# Fitting a nanobody to the helices of a DUF2624 protein

Exposed hydrophobic side chains pose an awkward problem: a binder has to cover them closely without stranding the polar groups nearby. This site on a DUF2624 domain-containing protein from Bacillaceae mixed aromatic and aliphatic residues, mostly on helices, with lysines, glutamines and the polar end of the chain.

Target sequence: MKILTMNIYQQIINQKLKTLTPDDLMKYGKQYDIYVSKQQATNVLKLIRKNKNINIFNPDEKNQLLREIARVTSPEVARKLNQLFIKFTS

Starting nanobody (VHH): AVQLQASGGGFVQPGGSLRLSCAASGFIFFLFTIGWFRQAPGKEREFVSAIVWNSDITYYADSVKGRFTISRDNSKNTVYLQMNSLRAEDTATYYCAARPLLRRSPDRFDYWGQGTQVTVSS

A model of the two together, with the target as the first chain:
């Protein structure tokens, strides 16, 4: 199977993220035992949309985003997100 | 819990057609690629086709290009494999599988459905 570049795949995901509501994000989070309030989900979506050009495979850029997510949610949410990132990108 | 349910296999004569279905649930679909694999008795499992869920991006093994078409129906969370011009060599158990879109390992699919048998014989 021939794989397109990760930039193209990240753009596909980012395009879908633009359409998500905070309720969508809460529902998706529950599937991975990540629980956030509606206000927290709203703030996370704002951060993701603000940082749409971030290269998540650059550790410094990813970690900066995770620190901002921790600030609007919790360190536990950010830790779980990082664990999912590692699981889904290895 | 991710679940994949493959169906639509059967017996068909050479030159015939079948459509396989893979009903999927329990994961965030736009984060995944869905693929079809097949395994004939005594052979290693081989890649057949894949689709990136929320795009027009598809992949085909050379042995099936022009004969098989992968597609999806978002309203039913289902991926289809339309198999035309079937040959005896296409006889195998067919499996659908899913992998994260951003996974860097080229050969690893994480979630597997049960197989459906396709038999092409005179």
């Amino acid at each position: 199977m021939k794989i397109l570049t990760m930039n193209i795949y990240q753009q596909i995901i980012n395009q879908k993220l633009k359409t998500l509501t905070p309720d969508d994000l809460m529902k998706y989070g529950k599937q991975y035992d990540i629980y956030v309030s509606k206000q927290q989900a709203t703030n996370v979506l704002k951060l993701i949309r603000k940082n749409k050009n971030i290269n998540i495979f650059n550790p410094d850029e990813k970690n900066q985003l995770l620190r901002e997510i921790a600030r609007v949610t919790s360190p536990e949410v950010a830790r779980k997100l990082n664990q999912l990132f590692i699981k889904f990108t290895s | 819990a991710v679940q994949l349910q493959a169906s639509g296999g059967g017996f068909v004569q050479p030159g015939g057609s079948l459509r396989l279905s893979c009903a999927a649930s329990g994961f965030i679909f736009f984060l995944f690629t869905i693929g079809w694999f097949r395994q004939a008795p005594g052979k290693e499992r081989e890649f057949v086709s894949a689709i990136v869920w929320n795009s027009d991006i598809t992949y085909y093994a050379d042995s099936v290009k022009g004969r098989f078409t992968i597609s999806r129906d978002n309203s039913k969370n289902t991926v289809y494999l339309q198999m035309n011009s079937l040959r005896a060599e296409d006889t195998a158990t067919y499996y659908c599988a899913a992998r994260p879109l951003l996974r860097r390992s080229p050969d690893r699919f994480d979630y597997w459905g049960q197989g459906t048998q396709v038999t092409v014989s005179s």

All structures and outcomes here were computed, and none was measured. Residues are numbered sequentially along each chain, without an antibody numbering scheme.

In the starting model, the binder's CDR1 loop laid I28, F30, L31 and F32 against the target's helices, while V52 and Y59 of CDR2 met target Y9. In CDR3, P100, L101 and L102 covered target Y9, I13, F57 and F88, and the backbone that followed paired with target F88 and T89. Each variant was made from, and compared with, the best design so far, called the reference.

## CDR1 and the target's C-terminal end

G26→Y in CDR1, together with F109→W in CDR3, was predicted to be deleterious. The backbone of binder G26 had hydrogen-bonded to target Q31, whereas F109 had no consistent partner on the target. The variant could not be placed reliably. Glycine permits backbone shapes that tyrosine resists, but the larger ring at 109 could also have been responsible.

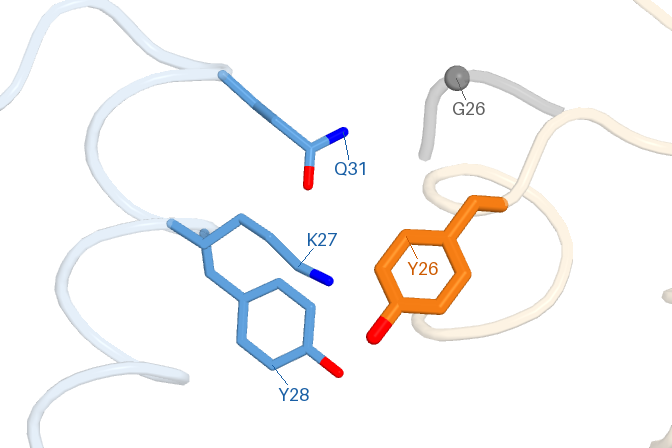
G26→Y laid onto the reference's pose near target K27, Y28 and Q31, with the old side chain gray, the new one orange and target residues blue. In every panel, a dashed line is a polar contact in that particular model; some don't hold up in repeat predictions, and the text doesn't count them.

T33→Q in CDR1 was expected to help, and it became the reference. Threonine had made no lasting contact, while the longer glutamine just reached target Y9. Elsewhere, binder L102 gained packing against target Q10, and binder R103 against target S90, so the benefit may have come from a subtle settling of CDR3.

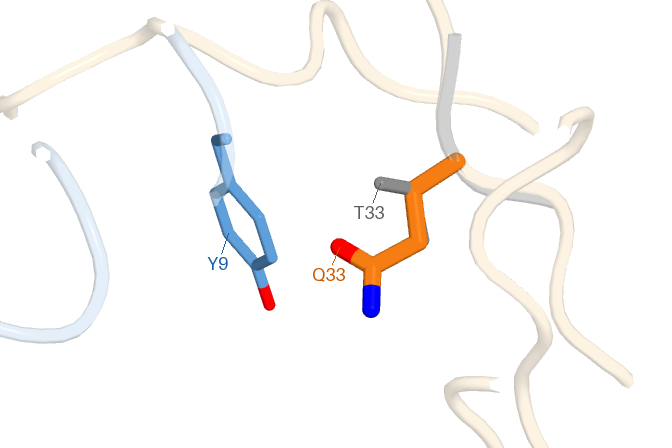
T33→Q beside target Y9.

The CDR3 pair R103→A and S105→R was predicted to be beneficial, and both were carried forward. Alanine kept the main-chain hydrogen bond to target F88 but gave up the packing on S90. At binder position 105, serine's bond to the backbone of target S90 became a bond between the two backbones. Binder R104 also paired with that backbone, and binder R108 gained bonds to target S90 and the backbone of K87. This richer network plausibly explained the gain, though neither substitution was isolated.

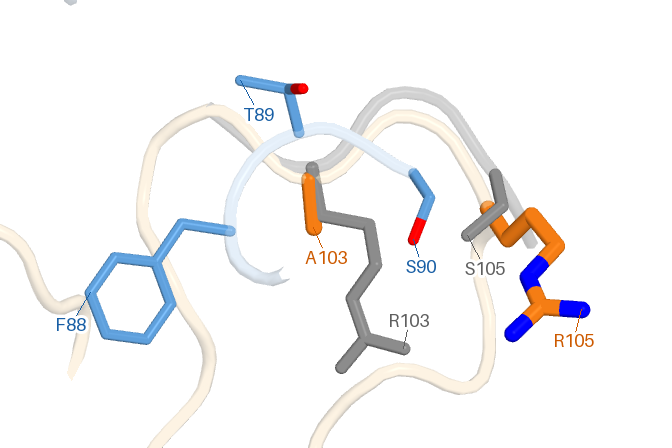
R103→A and S105→R alongside target F88, T89 and S90.

For F29→K in CDR1, the prediction was neutral, and the reference stood. Neither side chain engaged the target consistently, which may be why swapping a ring for a charge mattered so little.

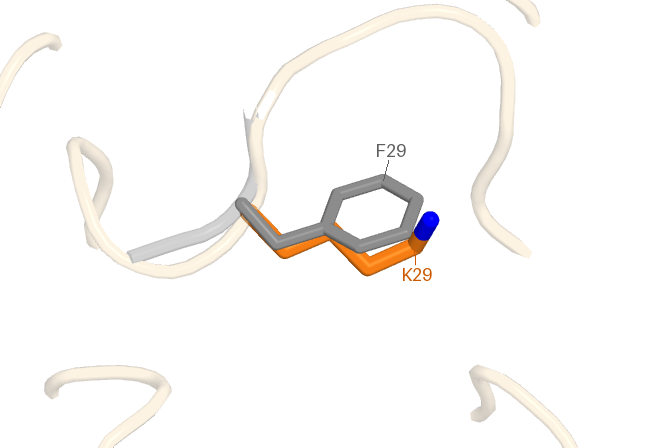
F29→K, with no target residue close enough to draw.

Combining F30→Y and L31→V in CDR1 was expected to hurt badly. Binder F30 had lain against target I13, K16, L17 and Y28, and binder L31 against target I13 and F88. No dependable pose emerged afterward. A hydroxyl may have been costly in those greasy surroundings, or valine may have been too short to replace leucine.

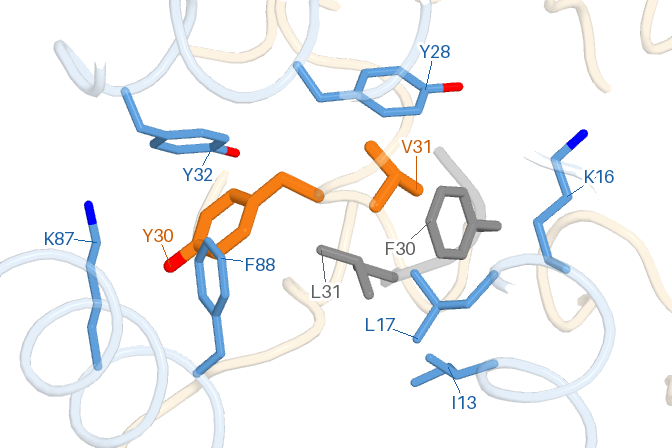
F30→Y and L31→V laid onto the reference's pose among target I13, K16, L17, Y28 and F88.

## CDR3 and its neighbors around target Y9 and F88

P100→T, L102→I and R105→S, all in CDR3, were predicted to be strongly deleterious together. In the reference, the proline rested on target F88, the leucine touched target Y9, Q10, I13 and F57, and the arginine's backbone paired with target S90. The variant's placement was uncertain, and with several anchors changed at once, none could take the blame.

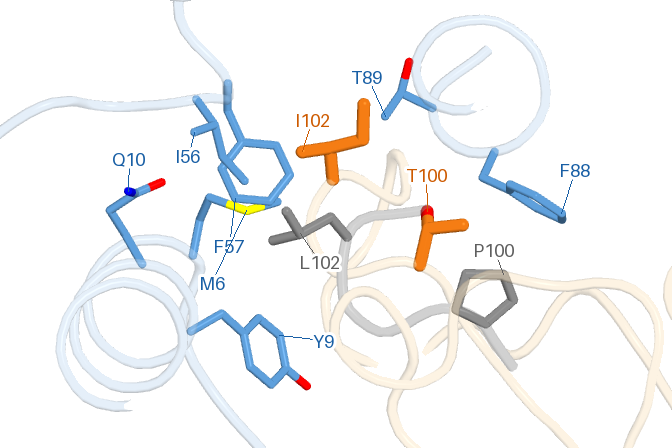
L102→I and P100→T near target Y9, Q10, F57 and F88.

A large predicted loss followed L102→I with Y111→L, also in CDR3. Binder Y111 had only grazed target K87, whereas L102 sat in the hydrophobic patch around target I13 and F57. The model gave no trustworthy arrangement. Isoleucine branches closer to the backbone than leucine and may have fitted poorly, although it was never tried alone.

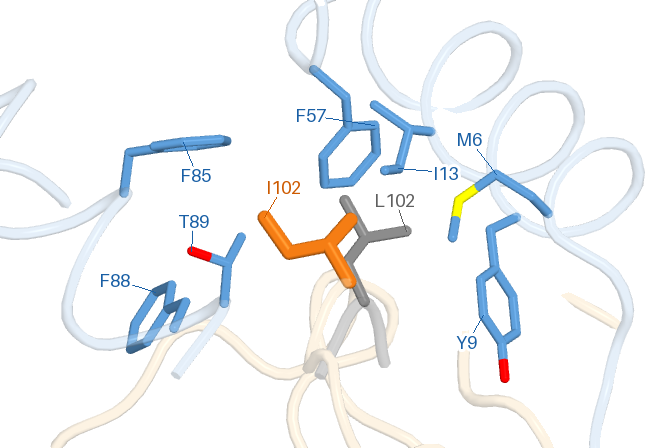
L102→I among target M6, Y9, I13, F57 and F88.

Q33→L, N54→A and A103→S, one in each CDR, were expected to hurt considerably. Leucine lost glutamine's light touch on target Y9. Alanine at 54 packed against target K16, where asparagine had only skimmed I12 and K16. Serine kept the backbone pairing with target F88 and added a bond to the backbone of S90, but binder R108 lost its bonds to target K87 and S90. The new hydrogen bond may have come at the expense of a more useful network.

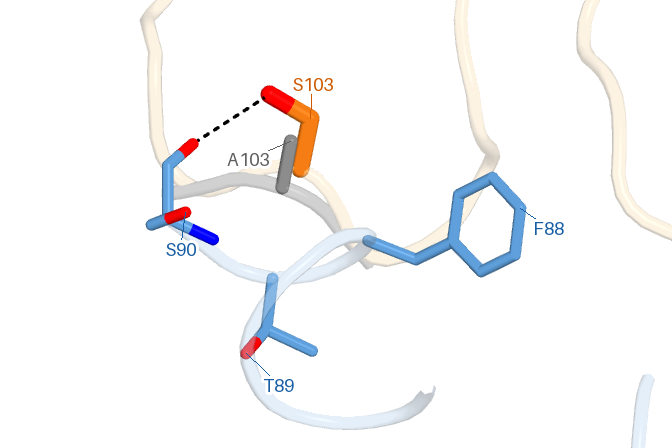
A103→S next to target F88, T89 and S90.

Y59→K in CDR2 with P100→H in CDR3 was predicted to be highly deleterious. Lysine did not replace the tyrosine's hydrogen bond to target Y9. Histidine still leaned on target F88, but binder F32 lost contact with that ring, and binder R108 lost its bonds to the backbone of target K87 and S90. Either the missing tyrosine or crowding by histidine could have contributed.

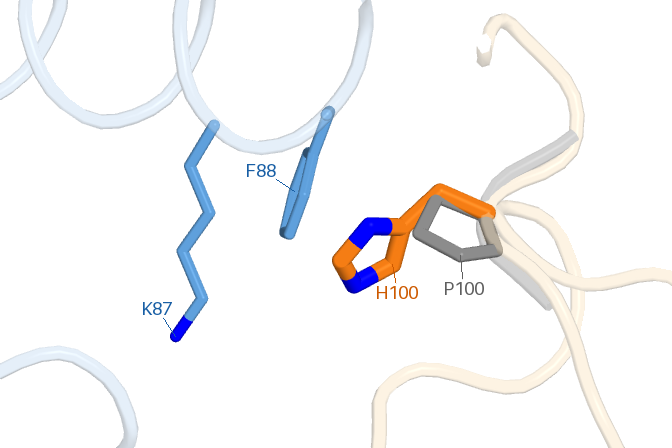
P100→H beside target K87 and F88.

The CDR3 substitutions L101→F and R105→Y were expected to hurt severely. Binder L101 had nestled against target Y9 and I13, while R105 paired with the backbone of target S90. No convincing complex was obtained, so a poor fit for one or both new rings remained only a guess.

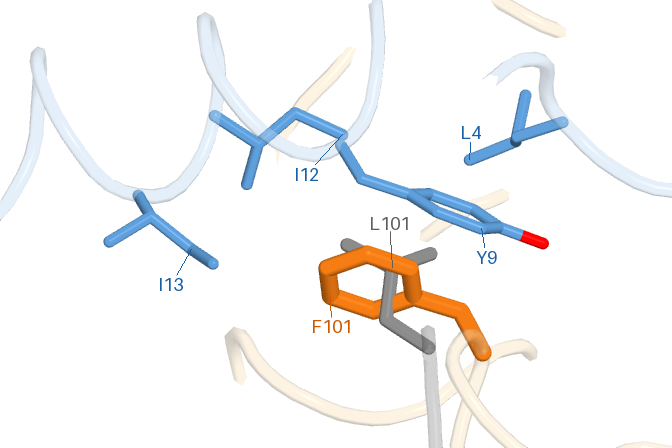
L101→F near target L4, Y9, I12 and I13.

N54→G in CDR2, with A103→S and R105→D in CDR3, was predicted to be deleterious. Glycine retained only a faint contact with target I12, and serine preserved the backbone bond to target F88. Aspartate lost the pairing with target S90, and bonds from binder R108 to target K87 and S90 disappeared too. Because S90 ended the modelled target chain, its terminal carboxylate may have repelled the new acid.

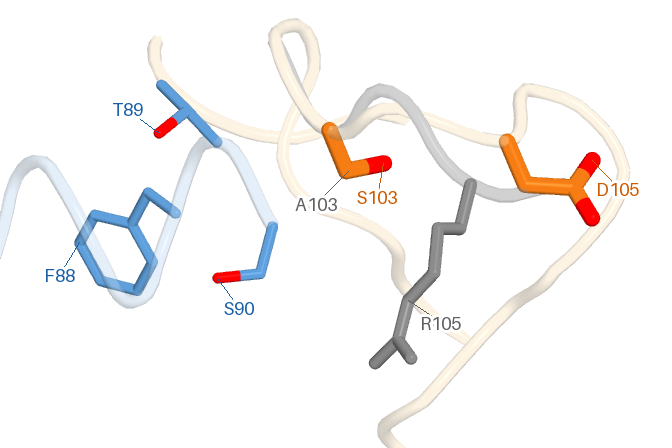
A103→S and R105→D alongside target F88, T89 and S90.

## CDR1 against target Y28

Pairing I28→Y in CDR1 with R108→Q in CDR3 was expected to hurt greatly. Binder I28 had packed against the rings of target Y28 and Y32, and binder R108 had bonded to target K87 and S90. The variant had no reliable pose. Added bulk at one edge of the interface and a shorter, uncharged donor at the other were both plausible causes.

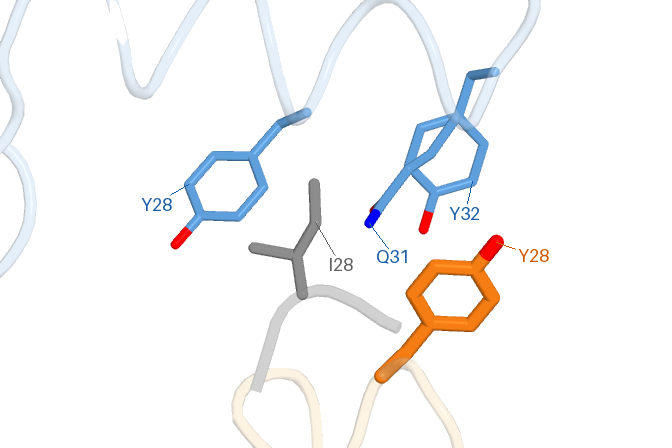
Binder I28→Y near target Y28, Q31 and Y32.

On its own, F30→T in CDR1 was predicted to be strongly deleterious. The phenylalanine had spanned target I13, K16, L17 and Y28, and without it the binder could not be positioned with confidence. Small, polar threonine probably could not cover that surface. Alongside the earlier tyrosine variant, this suggested a preference for a large, wholly nonpolar side chain.

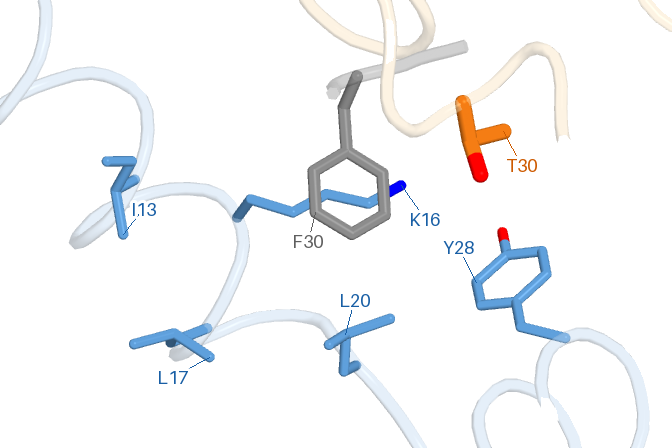
F30→T among target I13, K16, L17, L20 and Y28.

## CDR2 and CDR3, from target I12 to F88

N54→A in CDR2, with D107→G and F109→Y in CDR3, was expected to help, and all three entered the reference. Alanine replaced asparagine's glancing contacts at target I12 and K16 with packing on K16, and binder F30 gained target L20. Binder positions 107 and 109 had no persistent target contact before or after, so any effect there was presumably indirect. N54→A had also appeared in a much poorer variant, another reason not to credit it alone.

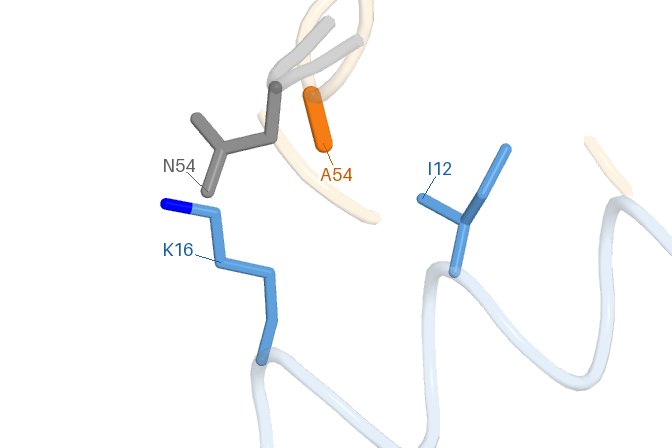
N54→A beside target I12 and K16.

The single CDR3 substitution L101→Y was predicted to be highly deleterious. Leucine's packing against target Y9 and I13 gave way to an unresolved binding mode. Phenylalanine here had also accompanied a large loss, suggesting that the space suited an aliphatic side chain better than a rigid ring.

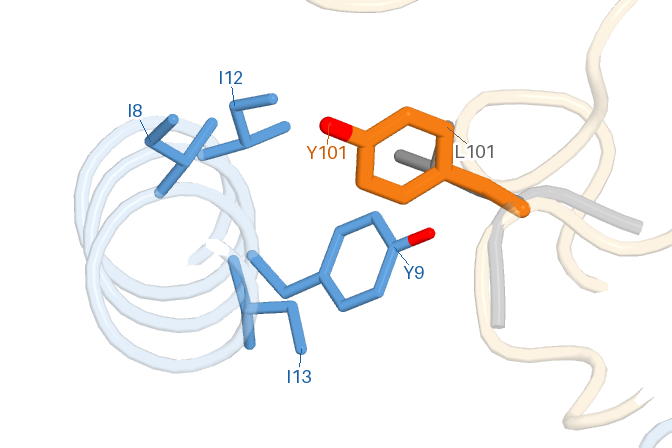
L101→Y near target I8, Y9, I12 and I13.

Together, P100→S and R105→S in CDR3 were expected to hurt badly. Serine at 100 still touched target F88 and added a bond to its backbone, and binder Q33 gained one to target Y9. However, serine at 105 only brushed target S90, where arginine had both paired and packed. Binder L102 also lost target Y9 and Q10, and binder R104 lost a bond to the backbone of target T89. The loop may have shifted without proline's rigidity or arginine's hold.

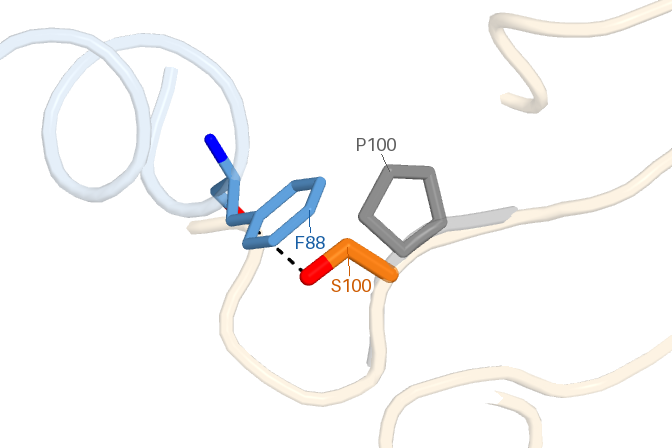
P100→S beside target F88.

For A103→E in CDR3, the prediction was strongly deleterious. Alanine had bonded to target F88 through its backbone, and the glutamate variant yielded no credible pose. Size alone seemed an unlikely cause, since arginine had once made the same bond here. Negative charge near the target's C-terminus was a more consistent explanation.

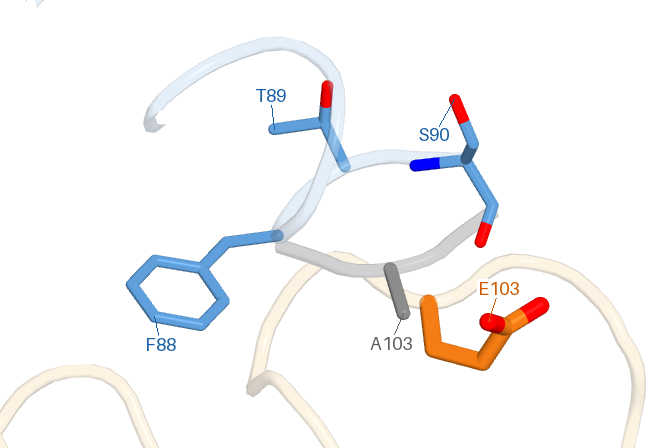
A103→E next to target F88, T89 and S90.

S55→A in CDR2 was predicted to be neutral and was not kept. Both side chains rested against target I12, suggesting that the serine hydroxyl added little.

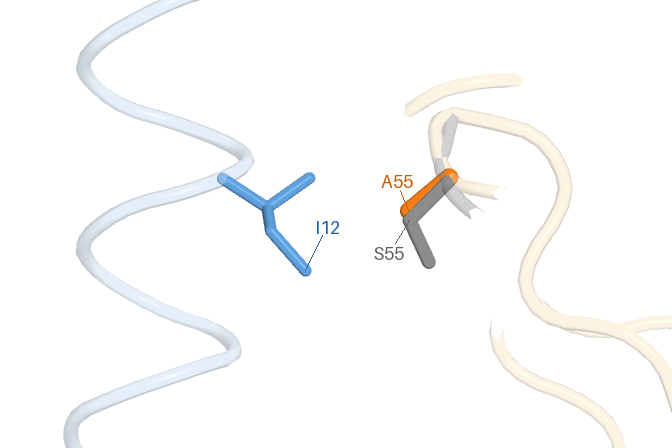
S55→A beside target I12.

S55→I, at the same position, was expected to hurt substantially. Isoleucine also packed against target I12, so the contacts did not explain the loss. Given that serine and alanine fared alike, the position may have had room only for something small.

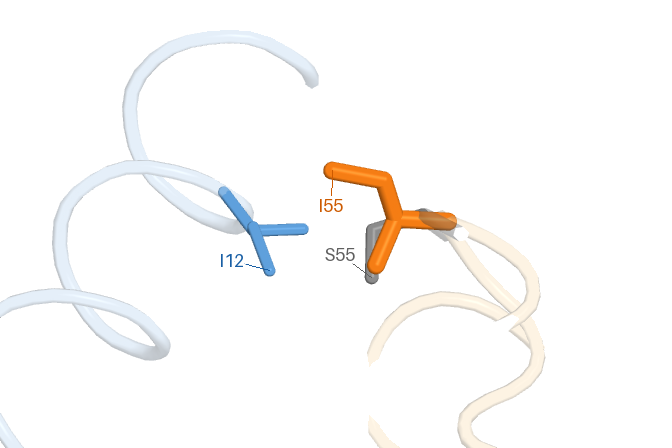
S55→I beside target I12.

## The whole interface

The best design carried T33→Q, N54→A, R103→A, S105→R, D107→G and F109→Y. It was predicted to be far better than the start, with a confidently modelled interface.

Its sequence: AVQLQASGGGFVQPGGSLRLSCAASGFIFFLFQIGWFRQAPGKEREFVSAIVWASDITYYADSVKGRFTISRDNSKNTVYLQMNSLRAEDTATYYCAARPLLARRPGRYDYWGQGTQVTVSS

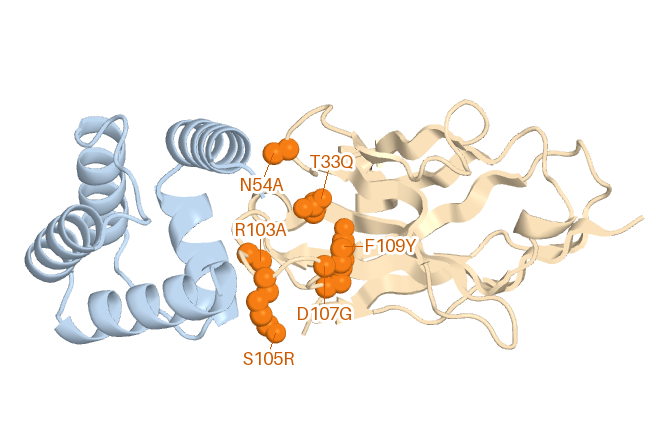
The whole final complex, with the target pale blue, the binder pale orange and side chains that differ from the start as orange spheres.

The predictions favored a closely fitted hydrophobic center. On the binder, that meant phenylalanine at 30 against target K16, L17, L20 and Y28, and leucine at 101 against target Y9 and I13, both supported by single substitutions. Combined substitutions gave less direct support for keeping binder I28, L31, P100 and L102 as nonpolar contacts, and Y59 as a hydrogen-bond partner for target Y9. Glutamine was favored over threonine at binder position 33.

At the target's C-terminal end, the models favored backbone pairing between binder residues 103 to 105 and target F88 to S90, with alanine at 103 and arginines at 105 and 108. Near target I12 and K16, the best design had small residues at binder positions 54 and 55. The predictions argued against an aromatic ring at 101, a small polar residue at 30, branched bulk at 55 and acidic side chains facing the end of the target chain. They also disfavored variants that gained a hydrogen bond while losing the packing or bonds around it.